Nanobody Binding to a Microcystis Carrier Domain

The surface covered by the nanobody was a mostly helical patch on a carrier domain-containing protein from Microcystis, where acidic side chains lay beside leucines and tryptophans. All structures and changes in binding described here were predicted by computation, and none was measured.

Target sequence: MTPQDPYRIKLNDLIREGISDPAIVLTADLHLEEDLGIDSLDKWELLARIEKEFNISLGWESLQKVDTVRSLYDIVSDALNNL

Starting nanobody (VHH): EVQLLESGGGLVQAGDSLRLSCAASGRTDGVRVYGWFRQAPGKEREFVAAILLTFGSTYYADSVKGRFTISRDNAKNTVYLQMNSLKPEDTAIYYCAALTSGVLGLIYNPEYYDYWGQGTQVTVSS

A model of the two together, with the target as the first chain:
Amino acid sequence: MTPQDPYRIKLNDLIREGISDPAIVLTADLHLEEDLGIDSLDKWELLARIEKEFNISLGWESLQKVDTVRSLYDIVSDALNNL
Amino acid sequence: EVQLLESGGGLVQAGDSLRLSCAASGRTDGVRVYGWFRQAPGKEREFVAAILLTFGSTYYADSVKGRFTISRDNAKNTVYLQMNSLKPEDTAIYYCAALTSGVLGLIYNPEYYDYWGQGTQVTVSS
């Protein structure tokens, strides 16, 4: 079963803002840096945008945990569940 | 080879507004961040504002937050600093800077910025 998580739509929109190639199909297994070109500076900016858009705090430690699109989903889901 | 040219400085009174422009030319396709820094007489260059180009996020020094706005016109390759409610302590030479490195660092630190304009003077009288 793969129910649609409502936060993923918004999160994918934010990730897509950082990708210039419209042909990329965004899937959970893609690596932000290696596959999407979202490097350390971009990841830092992306996390800051996510904090603002979802009104959550992710902390500096979260930057080191972010690698794949799935890892980002998990980090955001955990933060939303701990509100 | 990124060339940056600031303009729009001048002498104003406290409470006035002023808009600075920074025209970027040359090989700007590698720029990751545009920033504004300022240097008052006898002080070190300090961070004012930055705009990150991948997501368009903006960041401000605490002393200017709420009064200054950084923005960018992509078509003109020009960065702006709208300065409202100016105070005498805002008096400084204002520099536009560009960062091309992708290494995570402090966007607040002038040592990470690769290209600099010559600066434009802003003087705020009481």
């Amino acid at each position: 079963m793969t129910p649609q998580d409502p936060y993923r739509i918004k999160l994918n929109d934010l990730i897509r803002e950082g990708i210039s190639d419209p042909a990329i199909v965004l899937t959970a297994d893609l690596h932000l840096e290696e596959d999407l070109g979202i490097d350390s500076l971009d990841k830092w900016e992306l996390l800051a945008r996510i904090e603002k858009e979802f009104n959550i705090s992710l902390g500096w430690e979260s930057l080191q945990k972010v690698d794949t699109v799935r890892s980002l989903y998990d980090i955001v889901s955990d933060a939303l569940n701990n509100l | 080879e990124v060339q940056l040219l600031e303009s729009g400085g001048g002498l104003v009174q406290a409470g006035d507004s002023l808009r600075l422009s920074c025209a970027a030319s040359g090989r700007t396709d590698g720029v990751r961040v545009y920033g504004w820094f300022r240097q008052a007489p006898g002080k070190e260059r300090e961070f004012v504002a930055a705009i990150l180009l991948t997501f368009g996020s903006t960041y401000y020094a605490d002393s200017v937050k709420g009064r200054f706005t950084i923005s960018r016109d992509n078509a003109k390759n020009t960065v702006y600093l709208q300065m409202n409610s100016l105070k005498p302590e805002d008096t400084a030479i204002y520099y536009c800077a560009a960062l091309t490195s992708g290494v995570l660092g402090l966007i607040y630190n002038p040592e990470y910025y690769d290209y600099w304009g010559q600066g434009t003077q802003v003087t705020v009288s009481s």

Residues were numbered sequentially along each chain, not by an antibody scheme. Every replacement was made in the binder, and each design was compared with the parent, the best design up to that point. The starting nanobody had no reliably modelled position on the target.

1. With arginine 32 changed to threonine in CDR1, binding was expected to decrease. The replacement removed a positive charge, but neither design docked reliably, so no contact could account for the result.

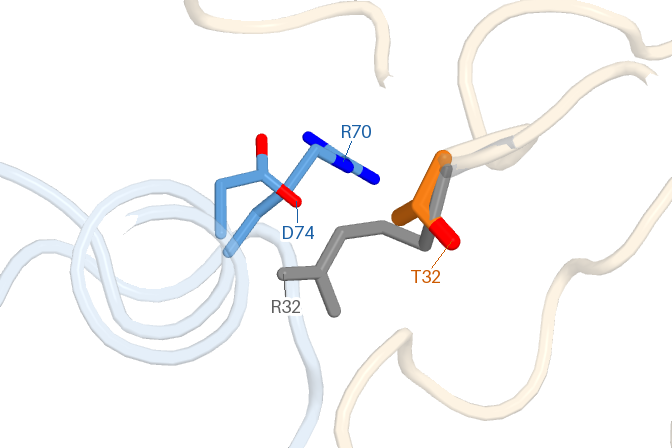
Arginine 32 to threonine near target Arg70 and Asp74, with the old binder laid onto the new pose (old side chain gray, new orange, target residues blue). These views use one predicted model apiece and draw its polar contacts as dashes; some don't hold up in repeat predictions, and the text doesn't count them.

2. Three CDR2 replacements, threonine 54 to lysine, glycine 56 to arginine and tyrosine 59 to aspartate, had a roughly neutral predicted effect. Despite the new charges, the binder's placement remained uncertain.

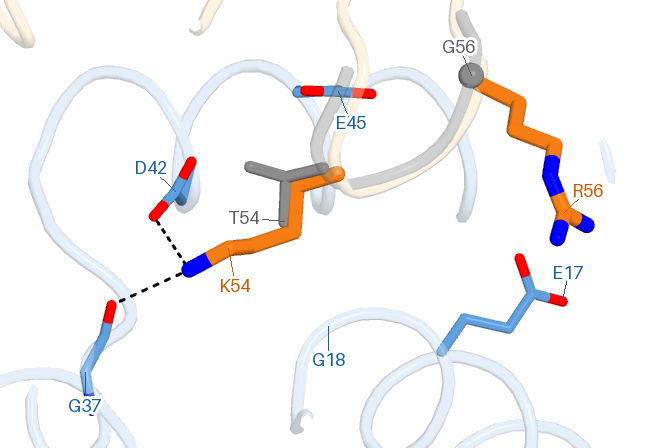
Threonine 54 to lysine and glycine 56 to arginine, with target Glu17, Gly18, Gly37, Asp42 and Glu45.

3. The next design combined arginine 32 to asparagine with leucine 52 to valine and phenylalanine 55 to asparagine, both in CDR2. The computed verdict was a loss. There was still no dependable model of the complex to explain it.

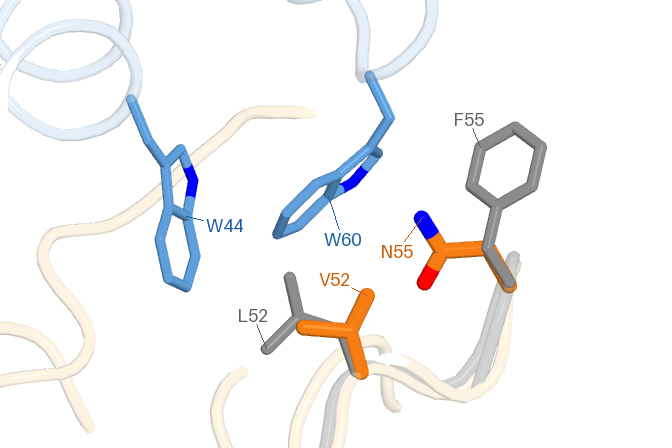
Phenylalanine 55 to asparagine and leucine 52 to valine near target Trp44 and Trp60, with the old binder laid onto the new pose.

4. Leucine 106 to asparagine, in CDR3, was a predicted gain for binding, and this design became the parent. The binder now took up a defined position, although Asn106 made no lasting contact with the target. Exchanging a hydrophobic side chain for a polar one may have acted through the conformation of the loop.

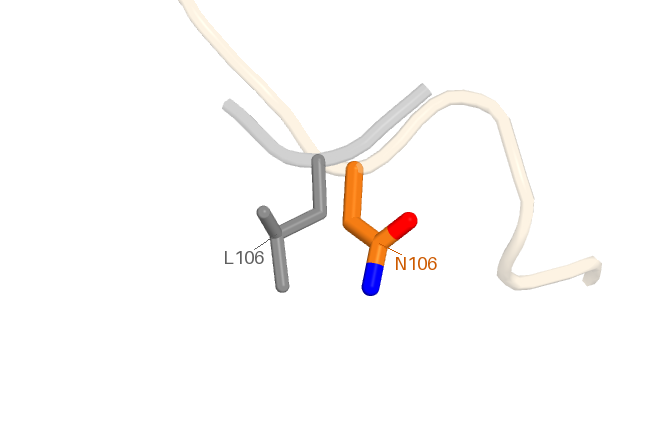
Leucine 106 to asparagine, with no target residue close enough to draw.

5. Changing leucine 52 to isoleucine, phenylalanine 55 to leucine and tyrosine 59 to isoleucine seemed to hurt predicted binding severely. In the parent, Leu52 and Tyr59 lay against the target's Trp44, and Leu52 also met Glu45. Phe55 covered target Glu17, Gly18, Asp42, Glu45 and Leu46, while its backbone hydrogen-bonded to Glu45 and Arg49. The new design had no reliable pose. All three positions stayed hydrophobic, which suggested that shape mattered.

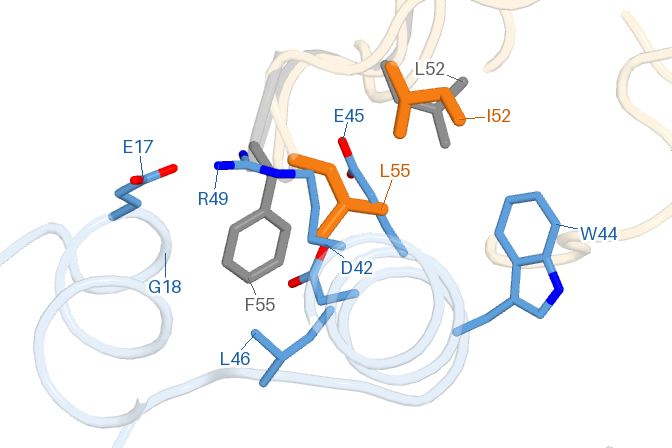
Phenylalanine 55 to leucine and leucine 52 to isoleucine laid onto the parent's pose, with target Glu17, Gly18, Asp42, Trp44, Glu45, Leu46 and Arg49.

6. When glycine 56 to tyrosine and tyrosine 59 to phenylalanine were introduced, predicted affinity held about level, and the parent was retained. Position 56 kept its hydrogen bond to target Glu45, a backbone bond that needed no particular side chain. Phe59 preserved the ring against target Trp44 and also reached Ala48.

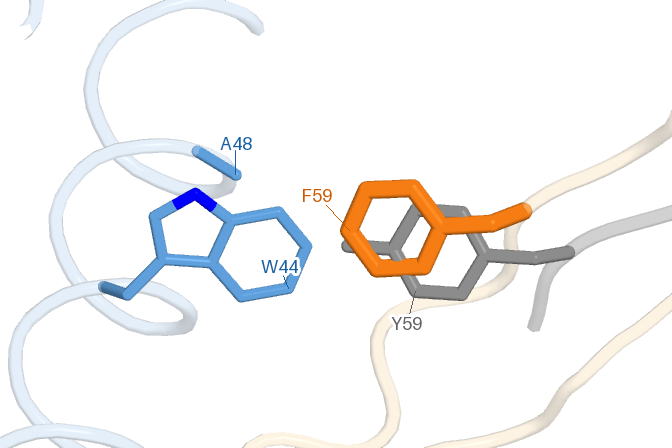
Tyrosine 59 to phenylalanine, with target Trp44 and Ala48.

7. With arginine 32 changed to serine and serine 57 to valine, binding was expected to decrease sharply. Arg32 had formed salt bridges with target Asp39 and Asp42 and rested against Leu41. Ser57, in CDR2, had hydrogen-bonded to target Glu45 through both backbone and side chain. Serine could not supply the charge, nor valine the hydroxyl, and either loss might explain why the binder no longer docked reliably.

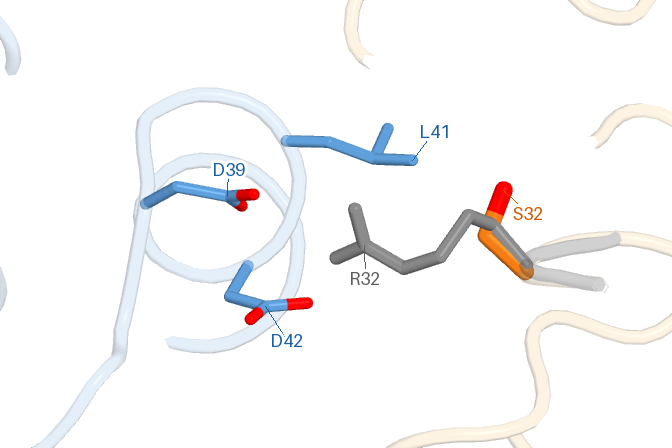
Arginine 32 to serine laid onto the parent's pose, with target Asp39, Leu41 and Asp42.

8. Glycine 105 to valine, in CDR3, had a favorable predicted effect and was carried forward. Neither residue touched the target consistently in these models. Valine restricts the backbone far more than glycine does, so it may have steadied the loop.

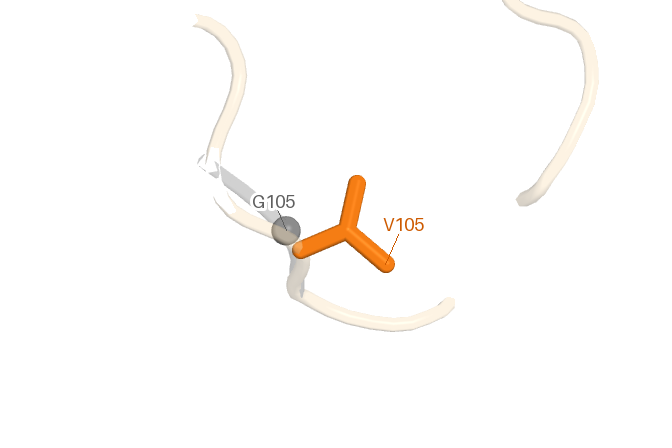
Glycine 105 to valine, with no target residue close enough to draw.

9. For valine 33 to phenylalanine, in CDR1, the computed verdict was a large loss. Val33 had only grazed the target's Leu41, and with the ring in its place no convincing complex formed. There was probably too little room for so large a side chain.

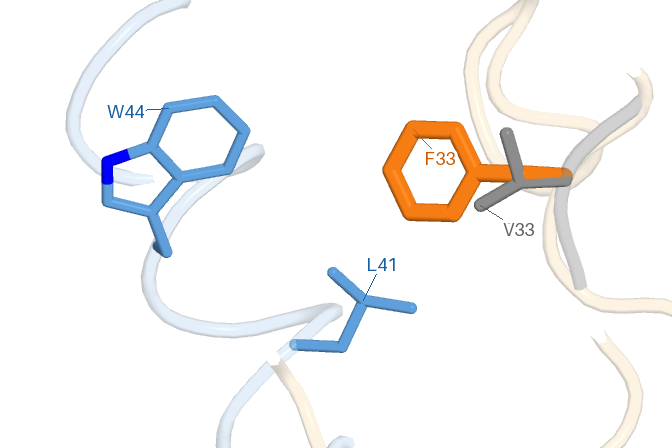
Valine 33 to phenylalanine laid onto the parent's pose, with target Leu41 and Trp44.

10. The combination of arginine 32 to phenylalanine, leucine 52 to tyrosine and phenylalanine 55 to leucine was a heavy predicted loss for binding. It removed the charge paired with target Asp39 and Asp42, enlarged the residue against Trp44, and took away the ring over Glu17 and Gly18. The pose became uncertain, and the three effects could not be separated.

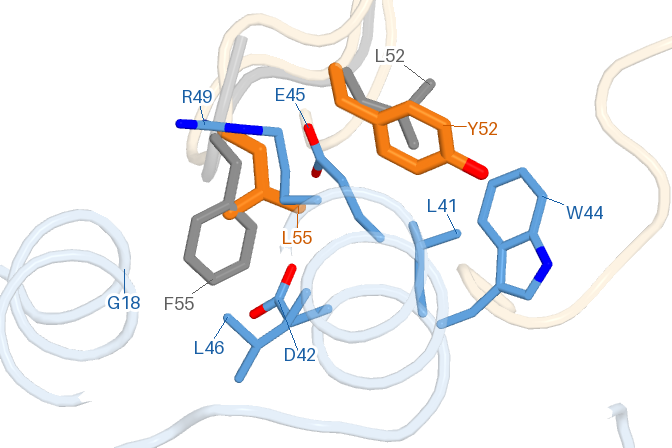
Phenylalanine 55 to leucine and leucine 52 to tyrosine laid onto the parent's pose, with target Gly18, Leu41, Asp42, Trp44, Glu45, Leu46 and Arg49.

11. Leucine 52 to histidine, made alone, seemed to hurt greatly in the prediction. The leucine had fitted against target Trp44 and Glu45, whereas the histidine design found no dependable position. A flat, polar ring was apparently a poor substitute for leucine's shape and nonpolar surface.

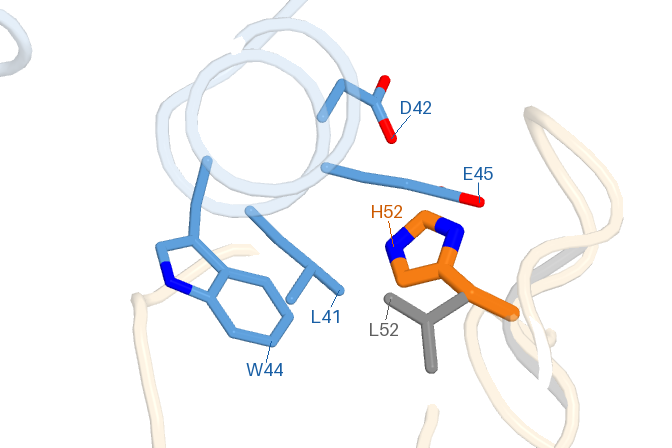
Leucine 52 to histidine laid onto the parent's pose, with target Leu41, Asp42, Trp44 and Glu45.

12. When glycine 30 in CDR1 was changed to serine, predicted affinity stayed about the same. Neither residue made a persistent contact with the target, and the parent was kept.

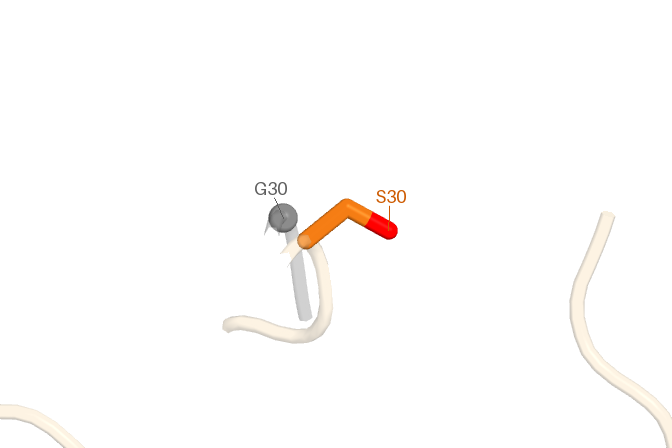
Glycine 30 to serine, with no target residue close enough to draw.

13. With serine 57 changed to lysine, binding was expected to fall steeply. Lysine might in principle have paired with target Glu45, but the design lost its defined pose. The short hydrogen bond from serine's hydroxyl seemed to matter more than an opposite charge on a long side chain.

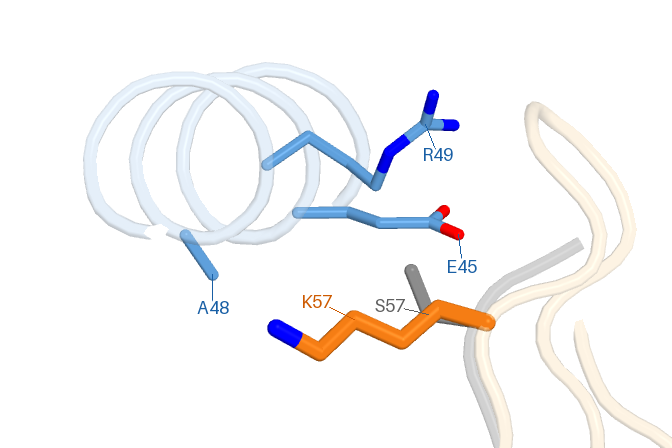
Serine 57 to lysine laid onto the parent's pose, with target Glu45, Ala48 and Arg49.

14. Aspartate 29 to phenylalanine and glycine 30 to serine in CDR1, together with leucine 104 to asparagine in CDR3, had a favorable predicted effect, and all three were carried forward. Positions 29 and 30 had no regular target contacts before or after. Leu104 had touched target Ser40, Leu41, Trp44 and Trp60, with a backbone hydrogen bond to Ser40, while Asn104 only brushed Ser40 and Trp60. Elsewhere, the binder's Val33 settled against Leu41 and Phe55 against Arg49, and Thr54 exchanged its contacts with Gly18 and Asp42 for a backbone hydrogen bond to Glu45. This rearrangement may have outweighed the lost packing, but no single replacement could be credited.

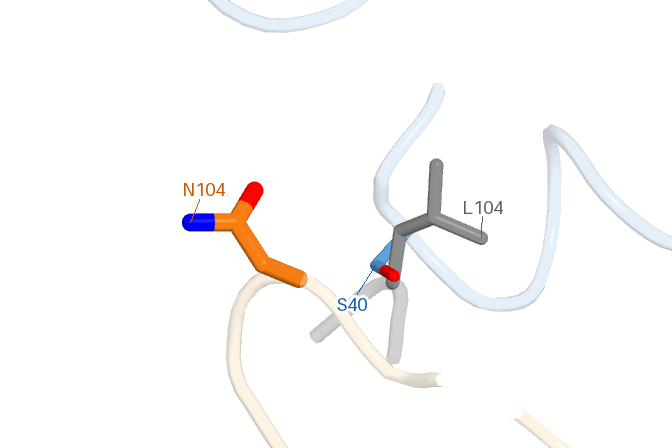
Leucine 104 to asparagine beside target Ser40, with the old binder laid onto the new pose.

15. For leucine 52 to glutamate, the computed verdict was a large loss, with no reliable pose. A carboxylate replaced the nonpolar side chain against target Trp44 and Glu45. Repulsion from Glu45 may have added to the loss of leucine's close fit.

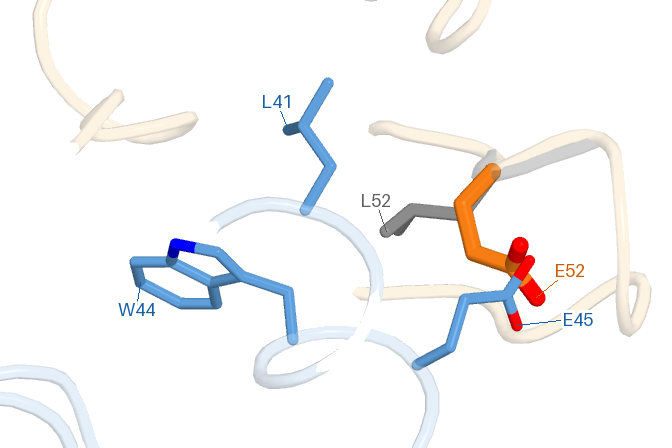
Leucine 52 to glutamate laid onto the parent's pose, with target Leu41, Trp44 and Glu45.

16. Threonine 58 to serine in CDR2, with tyrosine 108 to aspartate in CDR3, was a predicted loss for binding. Thr58 had made only glancing contact with target Ala48, whereas Tyr108 had lain against Trp44 and Trp60. Neither new residue held a contact, and the shifts at Val33, Thr54 and Phe55 seen in design 14 were reversed. Loss of the aromatic packing was the likelier cause, though it was not tested alone.

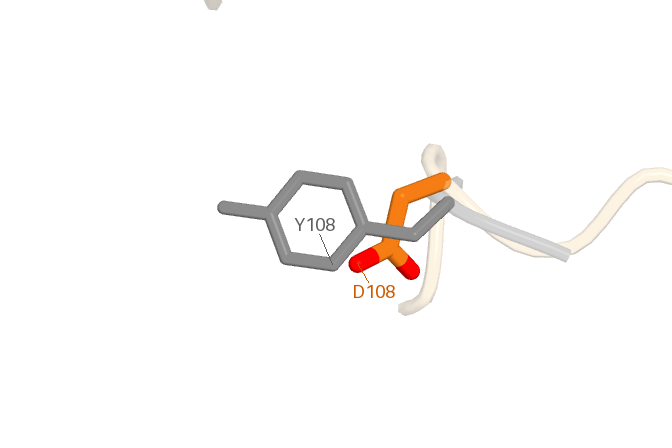
Tyrosine 108 to aspartate, with the old binder laid onto the new pose and no target residue close enough to draw.

17. Valine 33 to alanine, with tyrosine 112 to serine in CDR3, seemed to help predicted binding, and both were kept. Ala33 gave up valine's contact with target Leu41, and position 112 engaged the target in neither design. The binder's Leu52 now reached Leu41, Phe55 met Gly18, and Gly102 made a backbone-to-backbone hydrogen bond with Ser40. Three other interactions disappeared: binder Thr54 with Glu45, Leu99 with Leu41, and Asn106 with Trp60. A smaller residue at 33 may have let the loops reseat, consistent with design 9, but Ser112 could also have contributed.

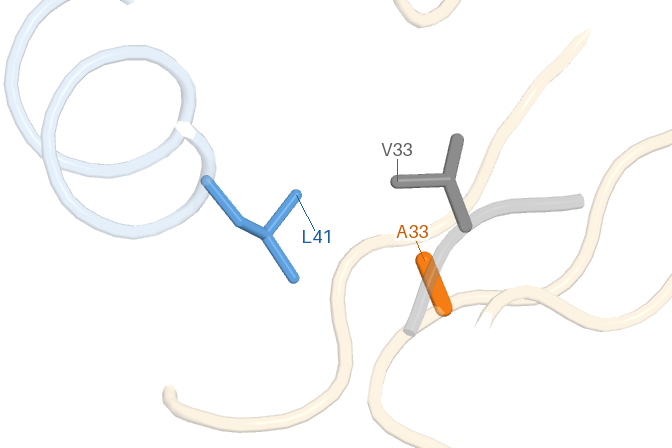
Valine 33 to alanine, with target Leu41.

18. When leucine 53 to arginine and serine 57 to histidine were introduced into CDR2, predicted affinity fell sharply. Position 53 barely reached target Glu45 with either side chain. His57 lay against target Ala48 and Arg49 but made neither of serine's hydrogen bonds to Glu45. The binder's Phe55 also lost Glu17 and Gly18, and Tyr59 lost its hydrogen bond to the Ala48 backbone. As in design 13, a larger residue at 57 probably disturbed the loop, although Arg53 could not be excluded.

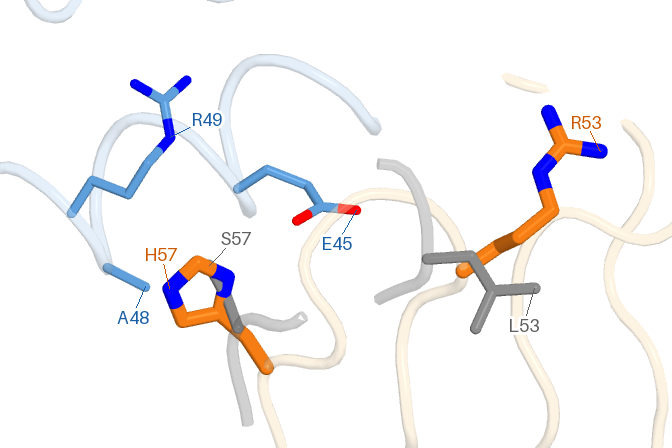
Serine 57 to histidine and leucine 53 to arginine, with target Glu45, Ala48 and Arg49.

Design 17 was the best overall, with a confidently modelled interface and far better predicted binding than the start. It carried Phe29, Ser30, Ala33, Asn104, Val105, Asn106 and Ser112.

Final sequence: EVQLLESGGGLVQAGDSLRLSCAASGRTFSVRAYGWFRQAPGKEREFVAAILLTFGSTYYADSVKGRFTISRDNAKNTVYLQMNSLKPEDTAIYYCAALTSGVNVNIYNPESYDYWGQGTQVTVSS

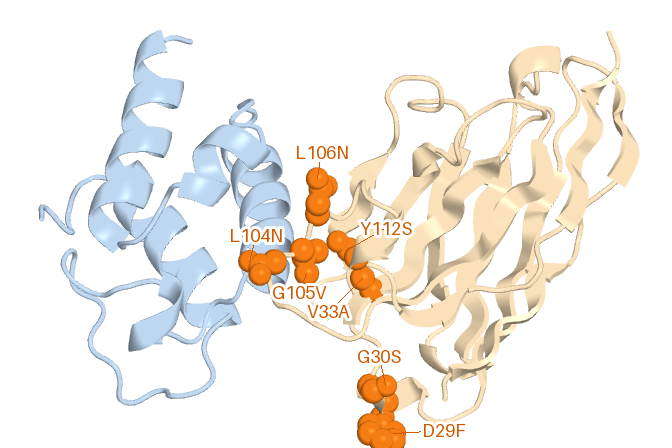
The final complex, with the target pale blue, the binder pale orange and side chains that differ from the start as orange spheres.

The predictions favored a binder that surrounded the target's Trp44 with hydrophobic and aromatic side chains: Leu52, Tyr59, Val105, Ile107 and Tyr108. Val105, out of contact when introduced, finally lay against target Ser40, Leu41 and Trp44, and its backbone and that of Gly102 hydrogen-bonded to this helix. The models also favored arginine at binder position 32 for target Asp39 and Asp42, a small hydroxyl at 57 for Glu45, and phenylalanine at 55 across Glu17, Gly18, Glu45 and Arg49, although 55 was never varied alone. Polar residues at 104 and 106 were accepted, and positions 30 and 56 appeared tolerant. The changes to avoid, on these predictions, were departures from leucine at 52, bulk at 33 or 57, loss of the charge at 32, and probably loss of the rings at 55, 59 and 108.